# Redesigning a nanobody against a Perkinsus marinus protein

The surface this nanobody covers combines aromatic and aliphatic side chains with an acidic stretch of helix and a few positive charges. It belongs to a putative membrane-associated progesterone receptor from Perkinsus marinus, possibly a single domain of it.

Target: MTIPTKAGWTAAELSAYDGSNDTPILIGVKGKVYNVWTRPDFYGPGGGYHVFAGRDASRLLAKGILDEADDNGEELNKHELEQLDDWAQMFESKYPYVGTLAE

Starting nanobody: QVQLVESGGSLVQPGGSLRLSCAASGRSFSNYIMGWFRQAPGKEREFVAAISSSGGSINYADSAKGRFTLSRDNTKNTVYLQMNSLKPDDTAVYYCAALLGFIIKRGAESYQYWGQGTQVTVSS

Predicted complex (target, then binder):
């Protein structure tokens, strides 16, 4: 599946790409957007990480949260920022980059 | 960005014991699920055991339950597989693998980083 690189992906635009009905699966991480369609077992409908699909997942990834309701809104601490960096590097190494998140 | 090096594989007699180690280098070992897989000649790579990033959850293949014990030491960036009551069927190359995530996976295709493997041979 192919998606053109785009600057300024909005939340509304991303929400269309969660793998439902065979769409690409786009995930925002640390200001960048990646196409993770090769892992629908992780990120697609029914996958254990589907909560990240079609959105800026930075806070959930940093905090290790699989349910949005568990995010209390607190600022990321040093360990959470390091975990986010690890996720960002893994995404960059494994998945096609398709643009940046809107500000 | 995680590099894994297995050690401890050797020749042992049936009924013997062996402890495998997997040393990790790179950042944030404590954020990774760590697993052991093995591959015998002519067979597919198969799941042996995996341990959550905190060490609070461990999952064993049926062939390993009761005989193998998986542990981790996040201060030494190391994972250990203690193998007791070894059988000839345990003969294989054992691979350490790492998965950045929160949910233990049994499929080898889910793991992002792999070591080079260490040979375990159980023979009389």

All structures and binding outcomes here are computed, not measured. Numbering is sequential along each chain and follows no antibody scheme.

At the start, the binder's CDR1 loop meets the target helix around Q83 and D86, while CDR3 reaches across target F42, Y49, L66 and W87. Each trial changes the binder and is compared with the running best.

## Trial 1: S30R+E109D

S30 in CDR1 has no stable contact. E109 in CDR3 makes a backbone hydrogen bond to target R39 but sits near the like-charged target D41. The pair is predicted to benefit binding and becomes the running best.

R30 rests against target H79, and D109 keeps the bond to R39 without crowding D41. The added contact, reduced repulsion or both could be responsible.

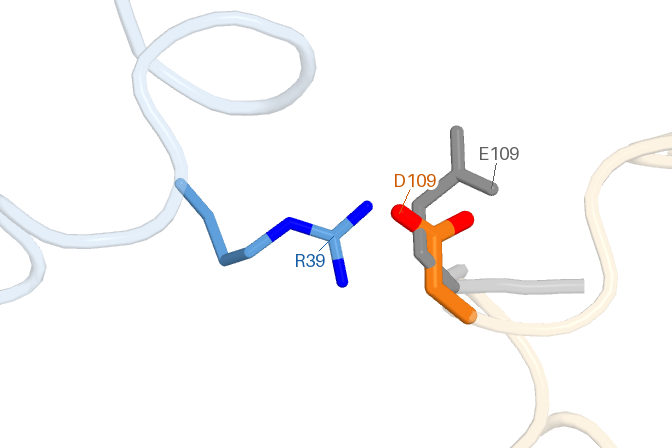
E109D near target R39, with the old side chain gray, the new one orange and target residues blue. Throughout, dashed lines are the polar contacts of just the one model drawn; only those that persist from model to model count as bonds in the text.

## Trial 2: F102L+I103N

In CDR3, F102 nestles among target Y49, F52, L61, G64, L66, Q83 and W87, and I103 lies against target G48, Y49 and L66. Both form backbone hydrogen bonds to Y49. Predicted affinity falls far below the running best.

The variant cannot be placed reliably. A smaller side chain at 102 and a polar one at 103 probably serve this largely hydrophobic pocket poorly.

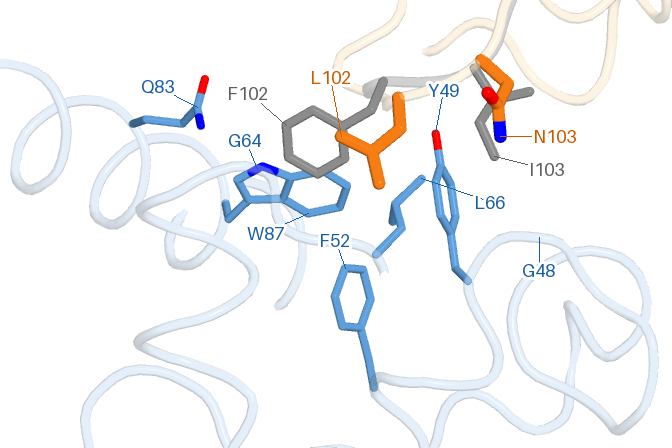
F102L+I103N overlaid on the earlier pose, near target Y49, F52, L66 and W87.

## Trial 3: R30F+N31K

In CDR1, R30 leans on target H79 and N31 hydrogen-bonds to target D86. The computed consequence is much weaker binding.

No dependable pose emerges, so the cause is uncertain. Lysine might seem suited to an acidic helix, but it may be too long to replace asparagine's hydrogen bond, and F30 could also be at fault.

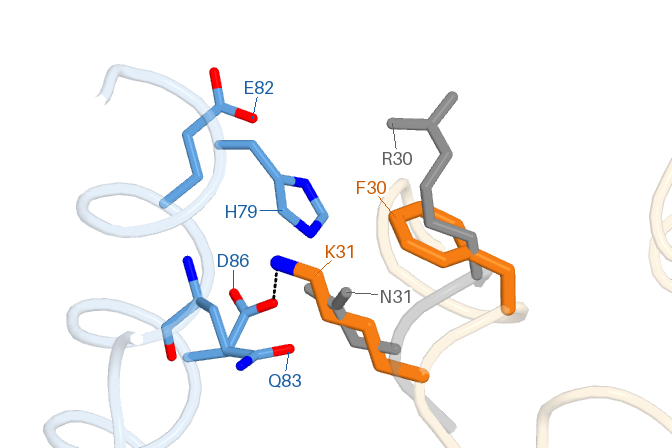
R30F+N31K beside target H79, E82, Q83 and D86.

## Trial 4: N31Q+F102Y

N31 bonds to target D86, and F102 fills the pocket by target Y49 and W87. Here the changes lower predicted binding.

The binding mode becomes uncertain. Both changes look conservative, yet glutamine's extra carbon may misplace the amide, and tyrosine's hydroxyl may be awkward to bury.

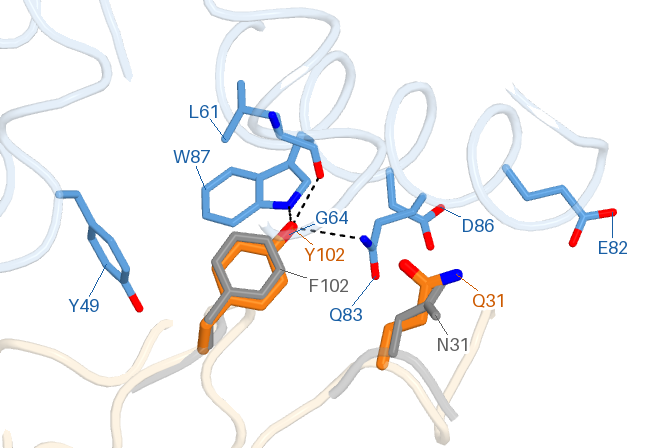
N31Q+F102Y with target Y49, L61, Q83, D86 and W87.

## Trial 5: N31D+L100K

N31 again starts bonded to target D86, while L100 in CDR3 sits against target D86 and W87. With these changes, the modelled interaction is undermined.

K100 forms a salt bridge with D86 and still touches W87, but D31 puts a negative charge beside D86. Binder R30, F102 and Q112 also lose contact with target H79, Q83 and M90, respectively. The bridge apparently cannot offset the repulsion and looser fit.

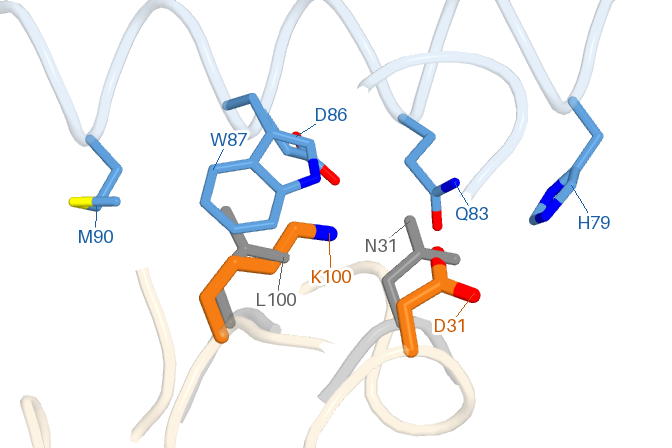
N31D+L100K around target Q83, D86, W87 and M90.

## Trial 6: F102D+I103Y

F102 occupies the pocket, with I103 alongside on target G48, Y49 and L66. The thing to know about this pair is that it is predicted to weaken the interaction greatly.

There is no trustworthy pose to inspect. Burying aspartate among nonpolar groups is generally costly, and tyrosine may be too bulky for 103.

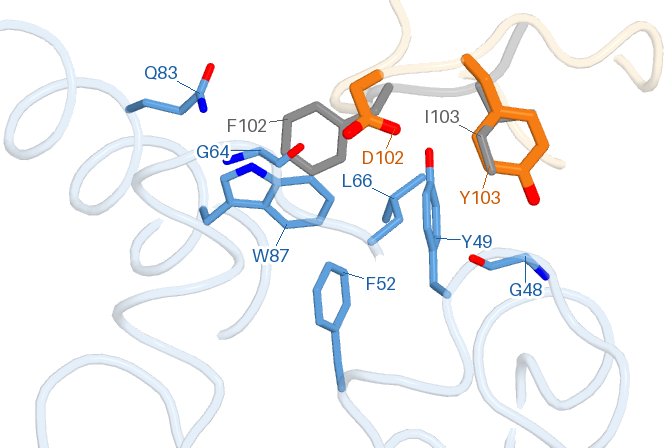
F102D+I103Y overlaid on the earlier pose, near target G48, Y49, L66 and W87.

## Trial 7: F102Y+I103T

The same two residues hold target Y49 and L66 between their contacts. Applied to this binder, the changes are predicted to be detrimental.

Again the pose is unresolved. Threonine keeps isoleucine's branching but offers less hydrophobic surface. F102Y has now appeared in two unfavorable pairs, which makes it suspect without isolating it.

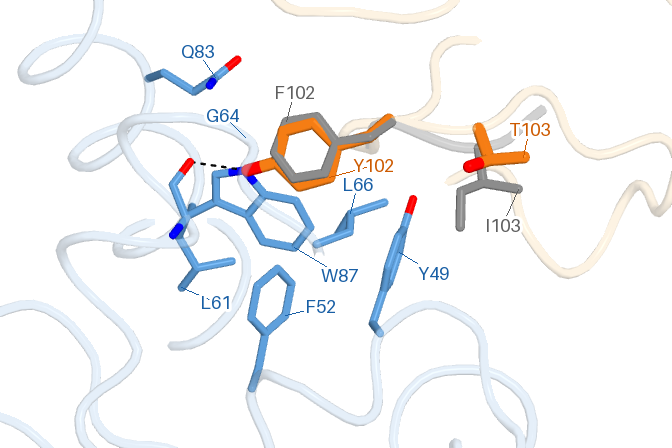
F102Y+I103T among target Y49, F52, L66 and W87.

## Trial 8: S110T+Q112D

In CDR3, S110 hydrogen-bonds to target R39 and touches target F42, while Q112 rests on target M90. Predicted affinity roughly matches the running best, which stays unchanged.

T110 keeps F42 but drops the hydrogen bond, and D112 trades M90 for a salt bridge with target K94. Binder L100 picks up M90, while R30 leaves target H79. The gains and losses seem to cancel.

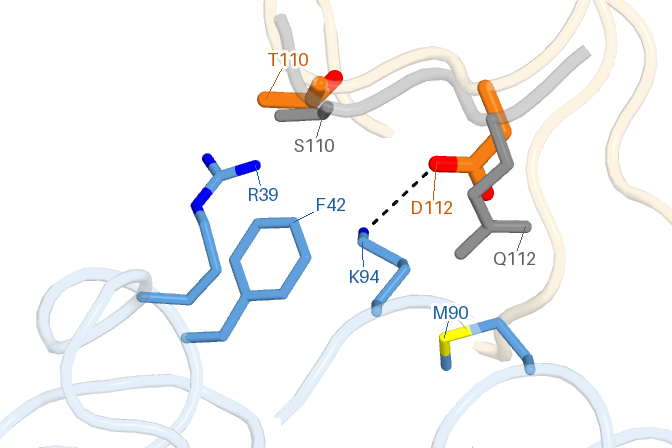
S110T+Q112D with target R39, F42, M90 and K94.

## Trial 9: K105Y+S110T

K105 in CDR3 and S110 both touch target F42, and S110 also bonds to target R39. The predicted consequence is much stronger binding, making this the running best.

Y105 lies against both F42 and target Y49, while T110 stays on F42. Binder D109 gains a salt bridge with R39, though Q112 loosens from target M90. A ring joining two target aromatics is a plausible explanation, especially as S110T was part of a neutral pair earlier, but the changes may cooperate.

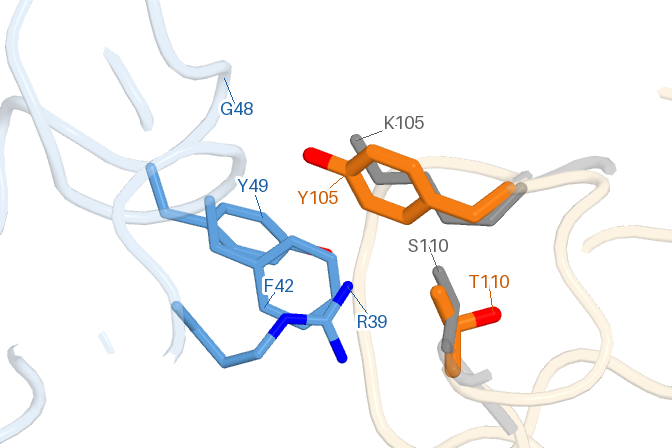
K105Y+S110T beside target R39, F42, G48 and Y49.

## Trial 10: S28R+Q112N

S28 in CDR1 hydrogen-bonds to target D86, and Q112 only grazes target M90. Here predicted binding holds about steady, and neither change is kept.

R28 forms a salt bridge with D86 and reaches target E82, while N112 brushes M90 and target K94. Exposed salt bridges compete with water, which may explain the lack of a net gain.

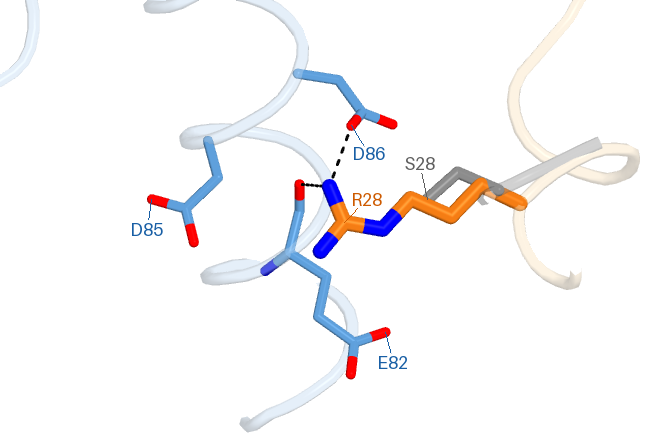
S28R near target E82, D85 and D86.

## Trial 11: G101F+F102L

G101 in CDR3 skims target Y49 and W87, next to the pocket-filling F102. Due to this pair, the modelled interaction is severely undermined.

No convincing pose is found. Moving the ring one position earlier apparently does not replace it at 102, and the loop may also need glycine's small size or flexibility.

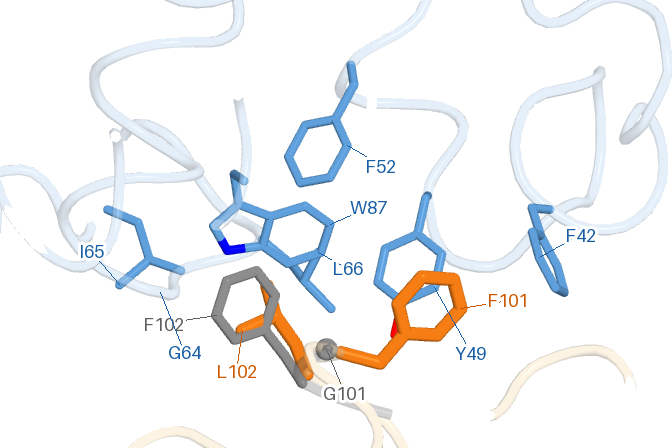
G101F+F102L among target F42, Y49, F52, L66 and W87.

## Trial 12: S28T+Y105K

S28 bonds to target D86, and Y105 spans target F42 and Y49. These changes are expected to weaken the interaction.

T28 makes only glancing contact with D86, and K105 keeps F42 but loses Y49. Either the missing hydrogen bond or the missing aromatic contact could account for the drop.

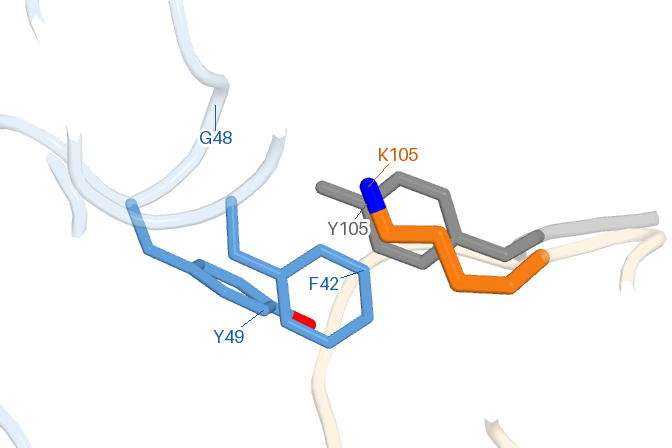
Y105K beside target F42, G48 and Y49.

## Trial 13: I103Y+Q112D

I103 contacts target G48, Y49 and L66, while Q112 brushes target M90. The pair is predicted to be strongly detrimental to binding.

Y103 keeps G48 and Y49, backbone bond included, but loses L66. D112 bridges to target K94, and binder Y105 gains hydrogen bonds to the backbone of target D41 and G48. However, F102 slips from target L61 and Q83, and D109 loses its bridge to target R39. The bulkier Y103 probably unseats the loop, which the new polar contacts do not make up for.

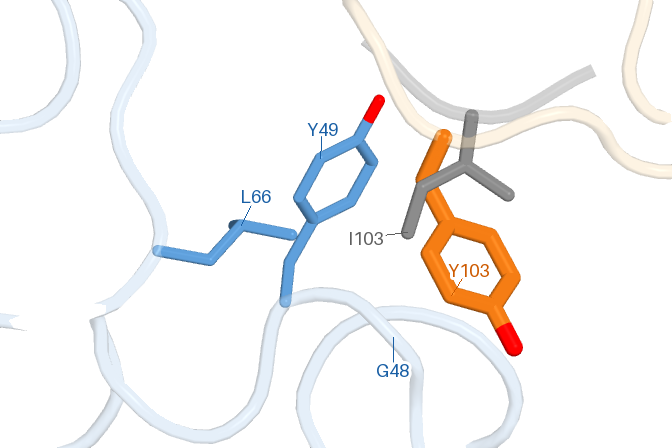
I103Y against target G48, Y49 and L66.

## Trial 14: R30S+Y105K

R30 now hydrogen-bonds to target H79, and Y105 covers target F42 and Y49. With both restored to their starting residues, computed affinity decreases.

S30 scarcely reaches H79, and K105 again misses Y49. Two unfavorable pairs sharing Y105K support a role for the ring, although each also gives up a CDR1 hydrogen bond.

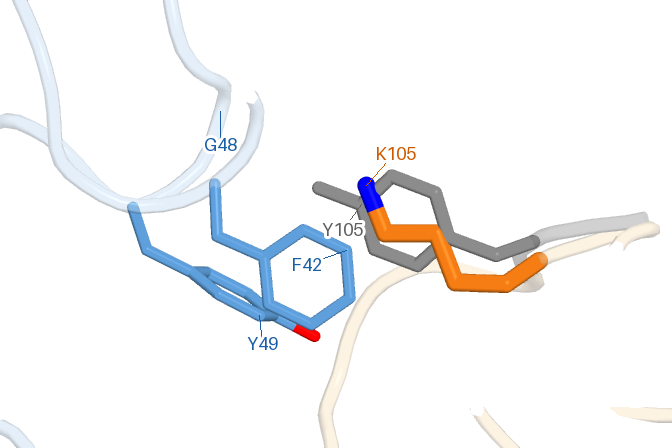
Y105K with target F42, G48 and Y49.

## Trial 15: L99V+L100I

L99 in CDR3 has no lasting target contact, and L100 sits against target D86 and W87. The predicted consequence is stronger binding, and the pair joins the running best.

I100 keeps both contacts and adds target M90. Binder Y32 now meets D86, and Q112 settles back onto M90. Isoleucine's shape may suit this helix face better, though V99, still making no steady contact, could help by adjusting the loop.

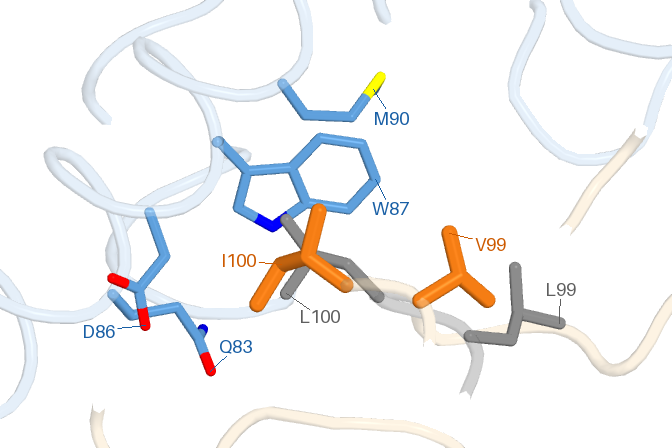
L99V+L100I near target Q83, D86, W87 and M90.

## Trial 16: I103V+T110G

I103 touches target G48, Y49 and L66, and T110 rests on target F42. Here the changes lower predicted binding.

V103 retains only Y49, including the backbone bond, and G110 merely skims target R39, F42 and K94. Binder Y105 loses Y49. New hydrogen bonds from Y105 and D109 to R39, plus R30 settling against target H79, apparently cannot replace the lost nonpolar contact.

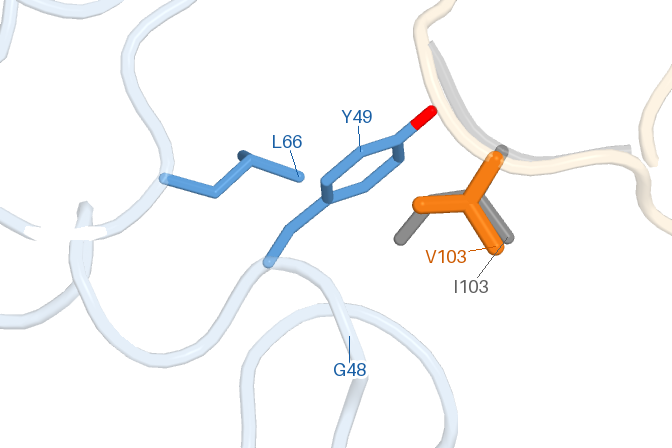
I103V beside target G48, Y49 and L66.

## What the predictions favor for this target

The best design overall comes from trial 15 and carries S30R+L99V+L100I+K105Y+E109D+S110T. It has a confidently modelled interface and is predicted to bind far better than the start.

Final nanobody: QVQLVESGGSLVQPGGSLRLSCAASGRSFRNYIMGWFRQAPGKEREFVAAISSSGGSINYADSAKGRFTLSRDNTKNTVYLQMNSLKPDDTAVYYCAAVIGFIIYRGADTYQYWGQGTQVTVSS

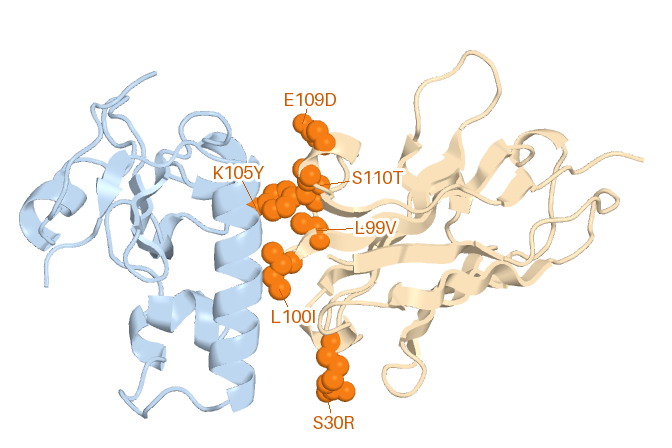
The final complex, with the target pale blue, the binder pale orange and side chains that differ from the start as orange spheres.

The predictions favor a hydrophobic CDR3 core: phenylalanine at 102 in the pocket lined by target Y49, F52, L61, L66 and W87, and isoleucine at 103 reaching target G48 and L66, both with backbone bonds to Y49. Around that core they favor isoleucine at 100 against target W87 and M90, tyrosine at 105 across target F42 and Y49, and threonine at 110 on F42.

Polar residues suit the edges. Binder R27 and N31 engage target D86, R30 can reach target H79, and the short acid D109 pairs with target R39.

Every variant altering binder N31, F102 or I103 is predicted to bind worse, though always with a second change present. The models argue against shrinking, enlarging or adding polarity to the 102–103 pair, and against placing an acid beside target D86. Extra salt bridges from binder positions 28, 100 or 112 bring no net predicted gain in the pairs tried, so preserve the hydrophobic fit before adding charge.